Mutating an antibody Fv against a Burkholderiaceae lytic transglycosylase

The target was a lytic transglycosylase domain-containing protein from Burkholderiaceae, or possibly one domain of it. The site spanned several helices and adjoining loops.

Target sequence: MTKISLIIIASTLLASFNAKADCFDDAANLHNICGKVQCRYLIRPNILRAIAKVESNFNQRAVGYNQNGTRDLGLMQINSIHLPVLRKFGITENHLYDGCTSIYIGAWIYRQNIDIYGDTWNAVGAYNSRTPYYRDIYARKVYVALMAMNSVQLASN

Starting Fv: VH: EVKLVESGGGLVKPGGSLKLSCAASGFTFSDYNMSWVRQTPEKRLEWVATIEAEGSGIYSLDSVKGRFTFFRDNARNTLYLQMSSLRSEDTAMYFCSRNGILLALEYWGQGTLVTVSS VL: DVLMTQTPLSLPVGLGDQASISCRSSQSLLVFMNLNYLEWYLQKPGQSPKLLIYKASNRASGVPDRFSGSGSGTDFTLKISRVEAEDLGVYYCFQPADYPYTFGGGTKLEIK

Computed backbone of the complex, before any changes:
């Protein structure tokens, strides 16, 4: 719980160096608490990692430009449509280029999807699009990335 | 080094006006929300206003709406508070503060004293 | 408006004693990103307030580990494990969870 705010406020330089691996687990743990209890549907940290792989290949400086004038920002490709709510909480566009900040915000977005769709591939696909055609294509990309990560983890275990 | 320096305080009569400034340095001013907080003679702290980065939103106490105008000049790294129709209950030390991510008041200036006395 | 109630108003302590300060809010401060929007500030005599604890339990940079914050929702506590002379002053809790943002009334920590 406490690591997220300390990393963001006190140790930006250290966080940018190695924080990405720690931040996925921390972000999932943070967003799996619903009030004082564990949420009904849990975010799997490796899903967040697989999303980051698909969205930016872990490039915290990534920028995407959309035809509707919005942008996708940082490691988790946070859409600029979220900036009005983020600014209310002191998070600006430039903060989204910090890898850990991008991960926590991406997890917050995914929490909203998983609450609607459950722990399903529709929740994963909805990170990119709720239109079934594009949703399902995206979910498959994330699935492939996740399986590659799991193969490495199984070999380690 | 983050620095915030308030100025413009003074003694005014009720109904009077003052303009406070907060000069900021040591950080990218346009990236941060900024707040005004005041401290009464009784040492109570009272949040007055928050001005979002890039000027996208301004939030303030209802009791100062219509009397206080808040603005920032990101090109000059300066936060402003224009006060009018001042009342004795506006007497306070006025601080500017930089909001952190998730709104903690991370850095505070030394304050500028506003005294409203008949 | 979120009412922030601090107790005690004055806390006389001996040097080296433990001190405990309570802050209670009239509504839950557990909001955006599942965080408790509760900060603790210390104002030493003649100085501006300084951030001690953010989001209920996180020590700000340079704050000694004898300070700890705890609590969630509506009930929060600041503890000082061994009071030193430099800890004397007024402690305030603060919520930036809901407009208007509000402070507690303060707790003066002083030598008995």
């Amino acid at each position: 719980m406490t690591k997220i705010s300390l990393i963001i406020i006190a140790s930006t330089l250290l966080a940018s160096f190695n924080a990405k691996a720690d931040c996925f687990d921390d972000a999932a743990n943070l967003h799996n608490i619903c009030g004082k209890v564990q949420c009904r549907y849990l975010i799997r940290p490796n899903i967040l990692r697989a999303i980051a792989k698909v969205e930016s290949n872990f490039n915290q400086r990534a920028v995407g430009y959309n035809q509707n004038g919005t942008r996708d920002l940082g490691l988790m490709q946070i859409n600029s449509i979220h900036l009005p709510v983020l600014r209310k909480f002191g998070i600006t566009e430039n903060h989204l280029y910090d890898g850990c900040t991008s991960i926590y915000i991406g997890a917050w977005i995914y929490r909203q999807n998983i609450d609607i769709y459950g722990d399903t591939w529709n929740a994963v696909g909805a990170y990119n699009s709720r239109t079934p055609y594009y949703r399902d294509i995206y979910a498959r990309k994330v699935y492939v990335a996740l399986m590659a990560m799991n193969s490495v983890q199984l070999a380690s275990n | 080094e983050v620095k915030l320096v308030e100025s413009g305080g003074g003694l005014v009569k009720p109904g009077g006006s003052l303009k406070l400034s907060c000069a900021a340095s040591g950080f990218t001013f346009s990236d941060y929300n900024m707040s005004w907080v005041r401290q009464t003679p009784e040492k109570r702290l009272e949040w007055v206003a928050t001005i979002e980065a890039e000027g996208s939103g301004i939030y303030s106490l209802d009791s100062v709406k219509g009397r206080f105008t808040f603005f920032r000049d990101n090109a000059r790294n300066t936060l402003y508070l224009q006060m009018s129709s001042l009342r004795s209950e506006d007497t306070a030390m006025y601080f500017c503060s930089r909001n952190g991510i998730l709104l903690a008041l991370e850095y505070w200036g030394q304050g500028t004293l506003v005294t409203v006395s008949s | 408006d979120v009412l922030m109630t601090q107790t005690p108003l004055s806390l006389p302590v001996g040097l080296g004693d433990q001190a405990s300060i309570s802050c209670r809010s009239s509504q839950s401060l557990l909001v955006f990103m599942n965080l408790n929007y509760l900060e603790w500030y210390l104002q030493k005599p003649g100085q501006s307030p300084k951030l001690l604890i953010y989001k209920a339990s996180n020590r700000a940079s340079g704050v000694p580990d004898r300070f700890s914050g705890s609590g969630s929702g509506t009930d929060f506590t600041l503890k000082i494990s061994r009071v030193e002379a430099e800890d004397l002053g007024v402690y305030y809790c603060f919520q930036p969870a809901d407009y208007p943002y509000t402070f507690g009334g303060g707790t003066k920590l002083e030598i008995k």

Binder residues are marked HC (heavy chain) or LC (light chain), and numbering is sequential along each chain. All structures and effects on binding were computational calls, not measurements.

Trial 1 combined HC Asn33Trp, LC Lys55Gln and LC Asn58Ser. HC Asn33 had hydrogen-bonded to the backbone of target Arg87, LC Asn58 had grazed target Lys3, and LC Lys55 had no lasting contact. Predicted binding deteriorated sharply versus the running best, the starting Fv. No reliable pose emerged, perhaps because tryptophan was too bulky to replace a small backbone partner.

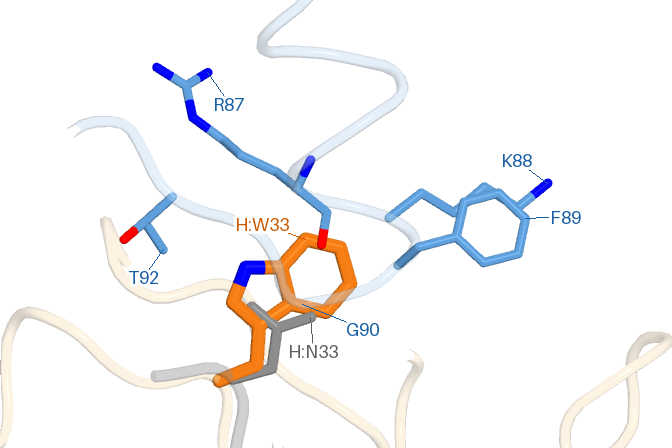
HC Asn33Trp overlaid on the earlier pose near target Arg87 to Gly90, with the old side chain gray, the new orange and the target blue. Each close-up shows one of several predicted models, with close polar atoms joined by dashes; the text counts only contacts that most of the models share.

Trial 2 made HC Leu102Phe, LC Asn34Gly and LC Asn58Ser. HC Leu102 had shared a backbone hydrogen bond with target Phe89, and LC Asn34 had bonded to the backbone of target Leu30 and Ile33. Under these mutations, computed affinity went down steeply. The Fv could not be placed confidently, leaving the cause unclear, though glycine cannot supply asparagine's side-chain bonds.

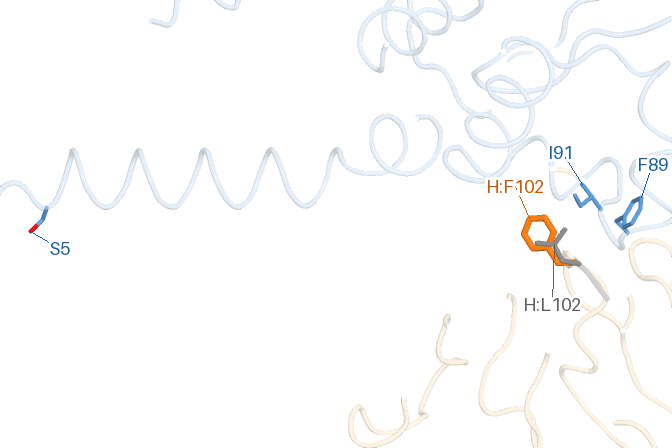
HC Leu102Phe with target Ser5, Phe89 and Ile91.

Trial 3 introduced HC Ile58Thr, Leu103Asn and Glu106Lys. Only HC Leu103 had made steady contact, against target Phe89. The computational call was better, and all three were kept. HC Asn103 still lay against target Phe89 and added a hydrogen bond to the backbone of target Lys88. An amide plausibly suited this accessible backbone, although its effect was not isolated.

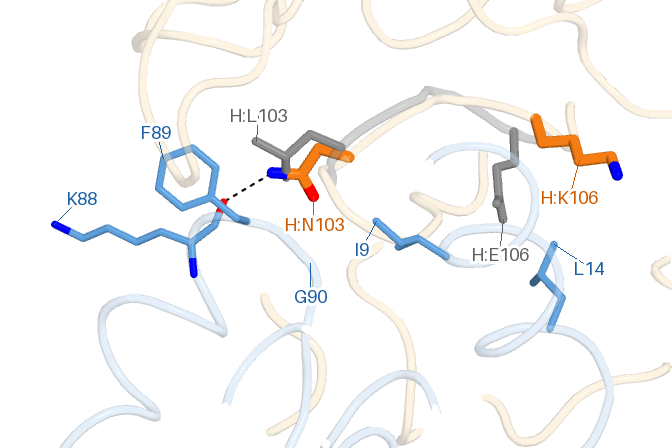
HC Leu103Asn and Glu106Lys with target Lys88, Phe89 and Gly90.

Trial 4 tested HC Ala53Tyr, Leu102Trp and Asn103Val. HC Ala53 had brushed target Thr92, while the other two had engaged target Lys88, Phe89 and Ile91. Modelled binding suffered badly. The pose shifted, with HC Tyr53 on target Thr92, HC Trp102 on target Thr101 and Tyr104, and HC Val103 disengaged. The new packing apparently could not replace the lost backbone bonds.

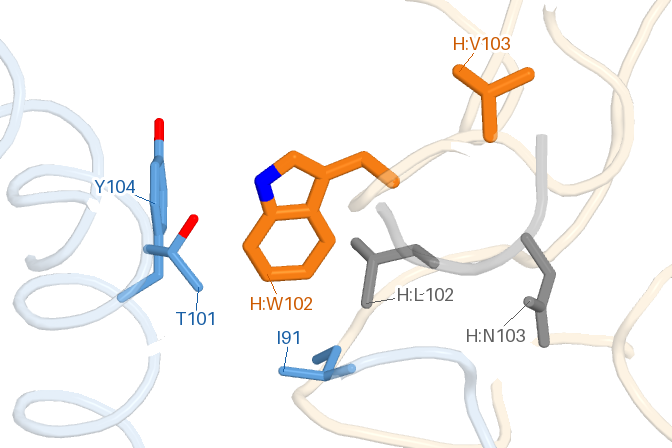
HC Leu102Trp and Asn103Val near target Ile91, Thr101 and Tyr104, with the old binder overlaid on the new pose.

Trial 5 made HC Leu102Ile, HC Asn103Arg and LC Tyr99Arg, changing the same two backbone partners and a tyrosine that had skimmed target Lys88. The prediction was a much looser binder, with no dependable pose. Two added arginines may have been unwelcome near positively charged target Arg87 and Lys88.

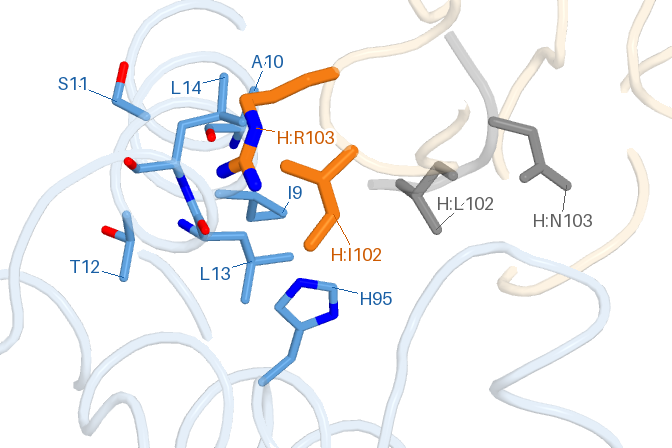
HC Leu102Ile and Asn103Arg overlaid on the earlier pose, with target Ile9 to Leu14 and His95.

Trial 6 combined HC Asp31Glu, HC Glu54Leu and LC Tyr54Phe. The aspartate had hydrogen-bonded to target Thr92 and Asn94, the glutamate had salt-bridged target Arg87 close to target Glu93, and the tyrosine had rested on target Ile7 and Ala10. Predicted binding deteriorated greatly. HC Glu31 preserved its contacts, but the other two lost theirs, suggesting that the salt bridge, the tyrosine packing or both mattered.

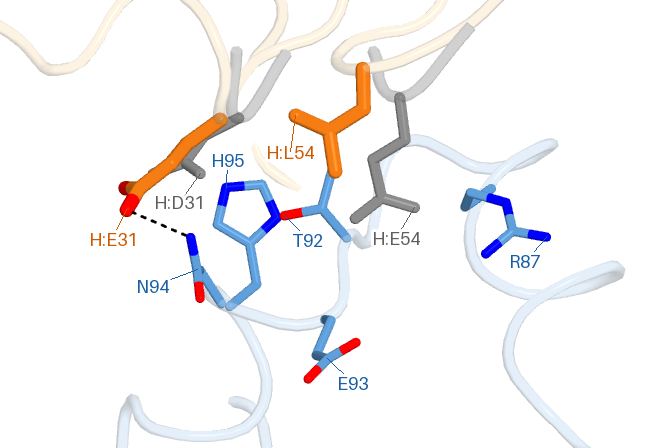
HC Asp31Glu and Glu54Leu with target Arg87 and Thr92 to His95.

Trial 7 introduced HC Ala104Lys, HC Leu105Tyr and LC Ala60Asp, all at positions without persistent target contact. Computed affinity went up, and the set was carried forward. The new residues also stayed off the target, but HC Asn103 gained a backbone hydrogen bond with target Phe89, and LC Val31 packed against that same residue. The benefit may have come indirectly, through loop positioning.

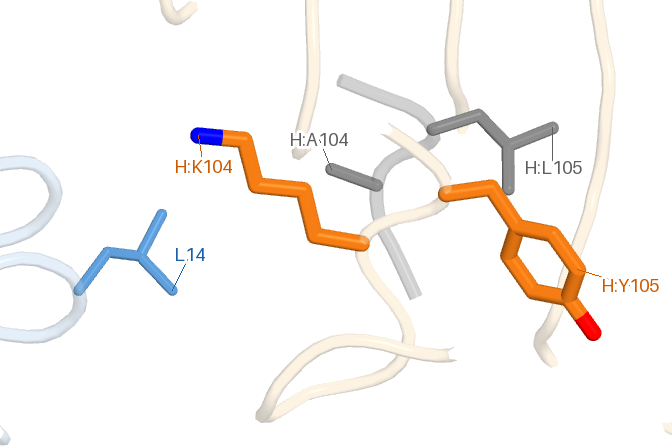
HC Ala104Lys and Leu105Tyr with target Leu14.

Trial 8 tested HC Asp31Asn, LC Val31Phe and LC Tyr37Ser. The aspartate had bonded to target Thr92 and Asn94, and both LC residues had leaned on target Phe89. The computed call was worse. HC Asn31 kept the bonds, while both LC positions lost contact, so poorer burial of the target's aromatic ring was a likely cost.

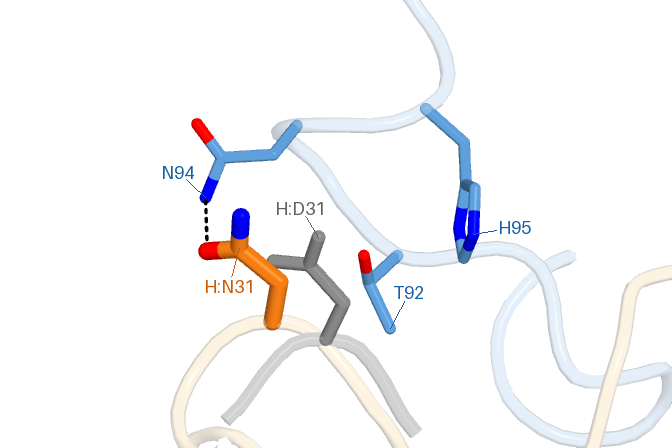
HC Asp31Asn with target Thr92, Asn94 and His95.

Trial 9 made HC Asp31Arg, Tyr32Phe and Ser56Ile. Besides the aspartate's bonds, the tyrosine had touched target His95 and the serine target Arg87. Modelled binding suffered. HC Arg31 sat near target Arg61, HC Phe32 lost contact, and HC Ile56 met target Thr92. Target Arg87 gained a salt bridge to HC Glu52 but lost its bonds to HC Asn33 and Glu54. Charge repulsion and this rearrangement could both have contributed.

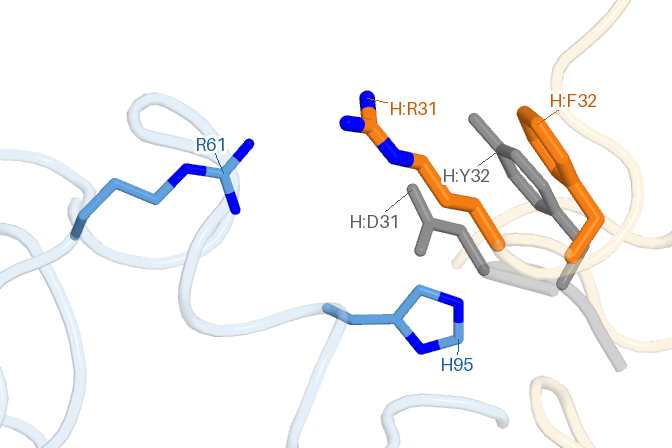
HC Asp31Arg and Tyr32Phe near target Arg61 and His95, with the old binder overlaid on the new pose.

Trial 10 combined HC Asn33Pro, HC Ser56Asp and LC Met33Phe. Both HC residues had contacted target Arg87, and the methionine had nestled among target His31, Tyr104, Ile105 and Trp108. A far looser binder was predicted. LC Phe33 kept those neighbours, and HC Asp56 and Glu52 salt-bridged target Arg87. HC Pro33 lay against target Gly90 without asparagine's hydrogen bond. That loss, or a poor phenylalanine fit, may have outweighed the new charge pairs.

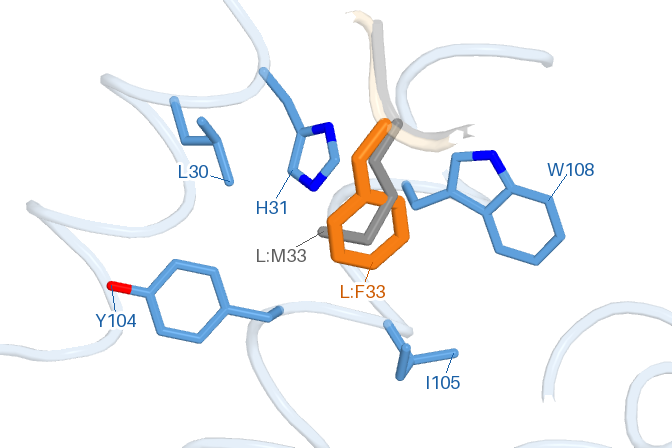
LC Met33Phe with target His31, Tyr104, Ile105 and Trp108.

Trial 11 introduced HC Glu54Tyr, LC Phe32Met and LC Tyr54Met. The glutamate had paired with target Arg87, the phenylalanine had packed among target Val85, Leu86, Phe89 and Trp108, and the tyrosine had grazed target Ala10 and Ser11. Predicted binding deteriorated severely, and the pose was uncertain. Removing a salt bridge and an aromatic anchor together was a plausible cause.

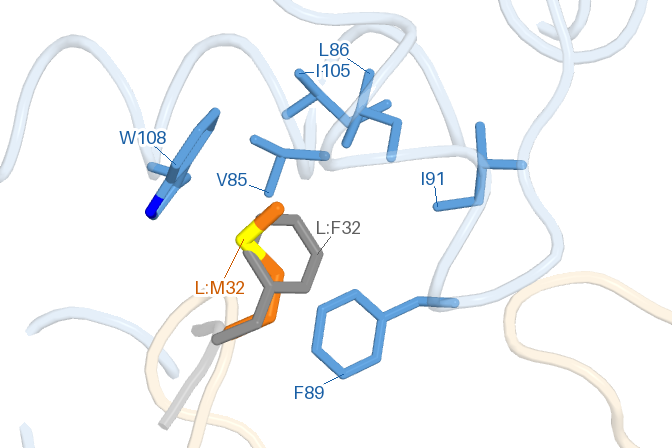
LC Phe32Met with target Val85, Leu86, Phe89 and Trp108.

Trial 12 tested HC Asn99Gly, at a CDR-H3 position with no stable target contact. Computed affinity went up, and the mutation was kept. Glycine made no steady contact either, but HC Ile101 reached target Leu13 and Leu14 and HC Glu54 packed against target Arg87, while HC Asp31 lost its bond to target Thr92. Glycine's small size and flexibility may have let the loop settle onto the hydrophobic helix.

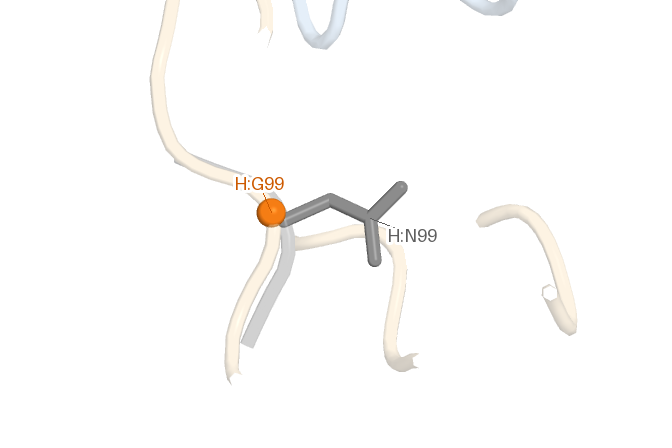
HC Asn99Gly, with no target residue near enough to draw.

Trial 13 made HC Asn103Leu, LC Ala56Gly and LC Asp60Ala. Only the asparagine had engaged the target, bonding along the backbone of target Lys88, Phe89 and Gly90. The computational call was far worse, without a trustworthy pose. Leucine's inability to form side-chain hydrogen bonds was a likely factor, though the LC mutations could have contributed.

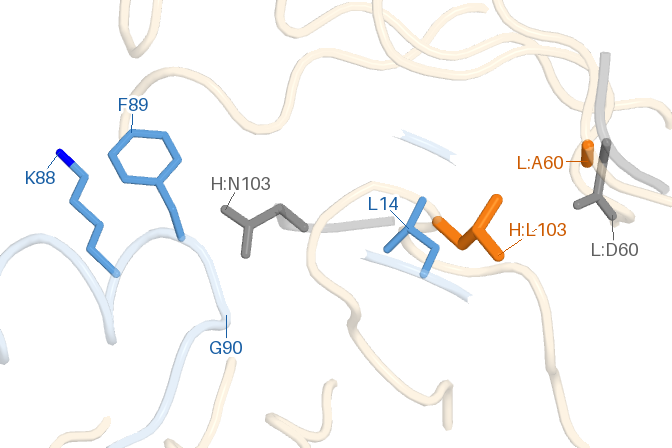
HC Asn103Leu and LC Asp60Ala overlaid on the earlier pose, with target Leu14 and Lys88 to Gly90.

Trial 14 introduced LC Phe32Trp, where the ring had sat among target Val85, Leu86, Phe89 and Trp108. Modelled binding was essentially unaffected, and phenylalanine stayed. Tryptophan kept those contacts and added target Ile91, and HC Asp31 regained its bond to target Thr92. However, HC Ile101 and Leu102 lost some hydrophobic packing, perhaps cancelling the gains.

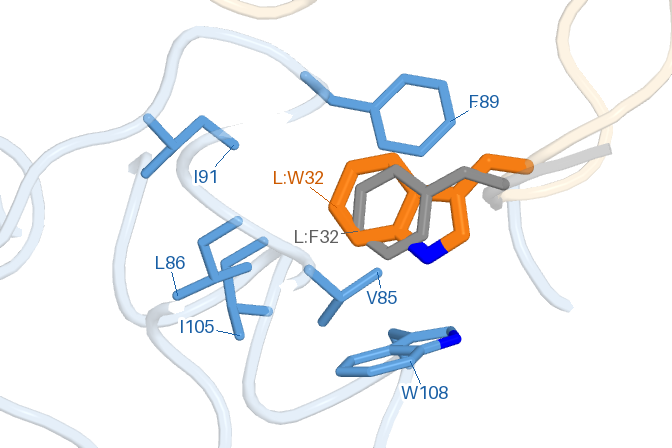
LC Phe32Trp with target Val85, Leu86, Phe89, Ile91 and Trp108.

Trial 15 tested LC Ala97Trp, replacing a residue that had lightly touched target Lys88 and Phe89. It was predicted to make a looser binder than the running best. Tryptophan packed against target Phe89, but LC Val31 lost that contact and HC Ile101 lost target Leu14. The added bulk probably disturbed existing packing.

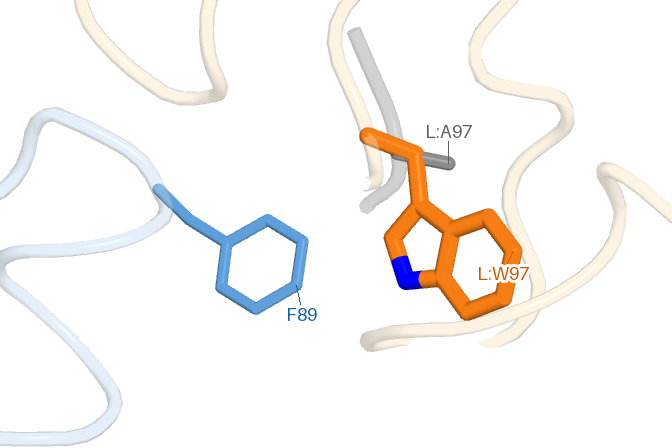
LC Ala97Trp with target Phe89.

Trial 16 combined HC Asp31Tyr, Asn33Lys and Asn103Trp. The old residues had hydrogen-bonded to target Asn94 and the backbone of target Arg87 to Gly90. Predicted binding deteriorated steeply, and no convincing pose was found. The larger side chains presumably could not reproduce those close polar contacts.

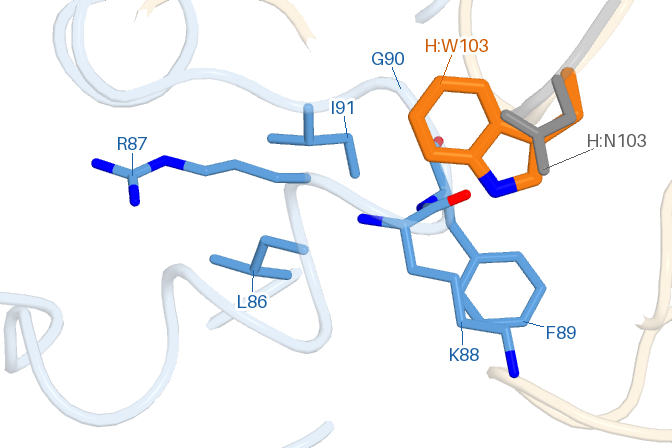
HC Asn103Trp overlaid on the earlier pose, with target Leu86 to Ile91.

The overall best came from trial 12 and carried HC Ile58Thr, Asn99Gly, Leu103Asn, Ala104Lys, Leu105Tyr and Glu106Lys, plus LC Ala60Asp. Its interface was confidently modelled, and its predicted binding was far better than the starting Fv's.

Final Fv: VH: EVKLVESGGGLVKPGGSLKLSCAASGFTFSDYNMSWVRQTPEKRLEWVATIEAEGSGTYSLDSVKGRFTFFRDNARNTLYLQMSSLRSEDTAMYFCSRGGILNKYKYWGQGTLVTVSS VL: DVLMTQTPLSLPVGLGDQASISCRSSQSLLVFMNLNYLEWYLQKPGQSPKLLIYKASNRDSGVPDRFSGSGSGTDFTLKISRVEAEDLGVYYCFQPADYPYTFGGGTKLEIK

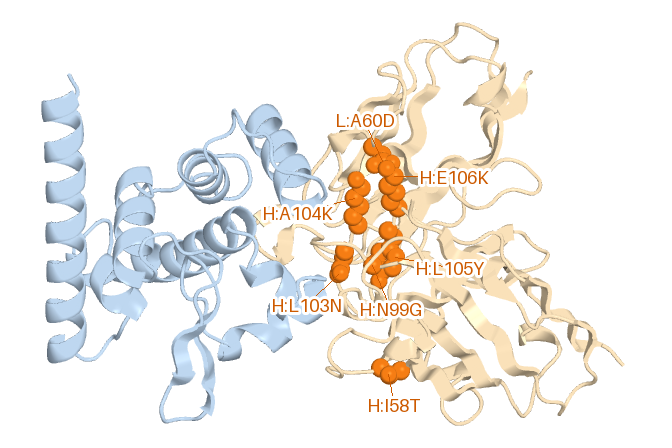
The final complex, with the target pale blue, the binder pale orange and side chains differing from the start as orange spheres.

The predictions favored small polar partners for the backbone of target Arg87 to Gly90, namely HC Asn33 and Asn103. Acidic residues completed the polar side, with HC Glu54 at target Arg87, LC Asp98 at target Lys88 and HC Asp31 at target Asn94. Hydrophobic contact came from HC Ile101 and Leu102 on target Leu13 and Ile91, LC Met33 beside target Tyr104 and Trp108, and LC Val31, Tyr37 and an aromatic LC residue 32 around target Phe89. Glycine was preferred to asparagine at HC position 99, despite sitting off the target.

The predictions disfavored tryptophan at LC position 97. They also went against sets that replaced the backbone-binding asparagines, removed HC Glu54, thinned the packing around target Phe89 or put arginine near the target's positive charges, although those sets did not isolate any one mutation.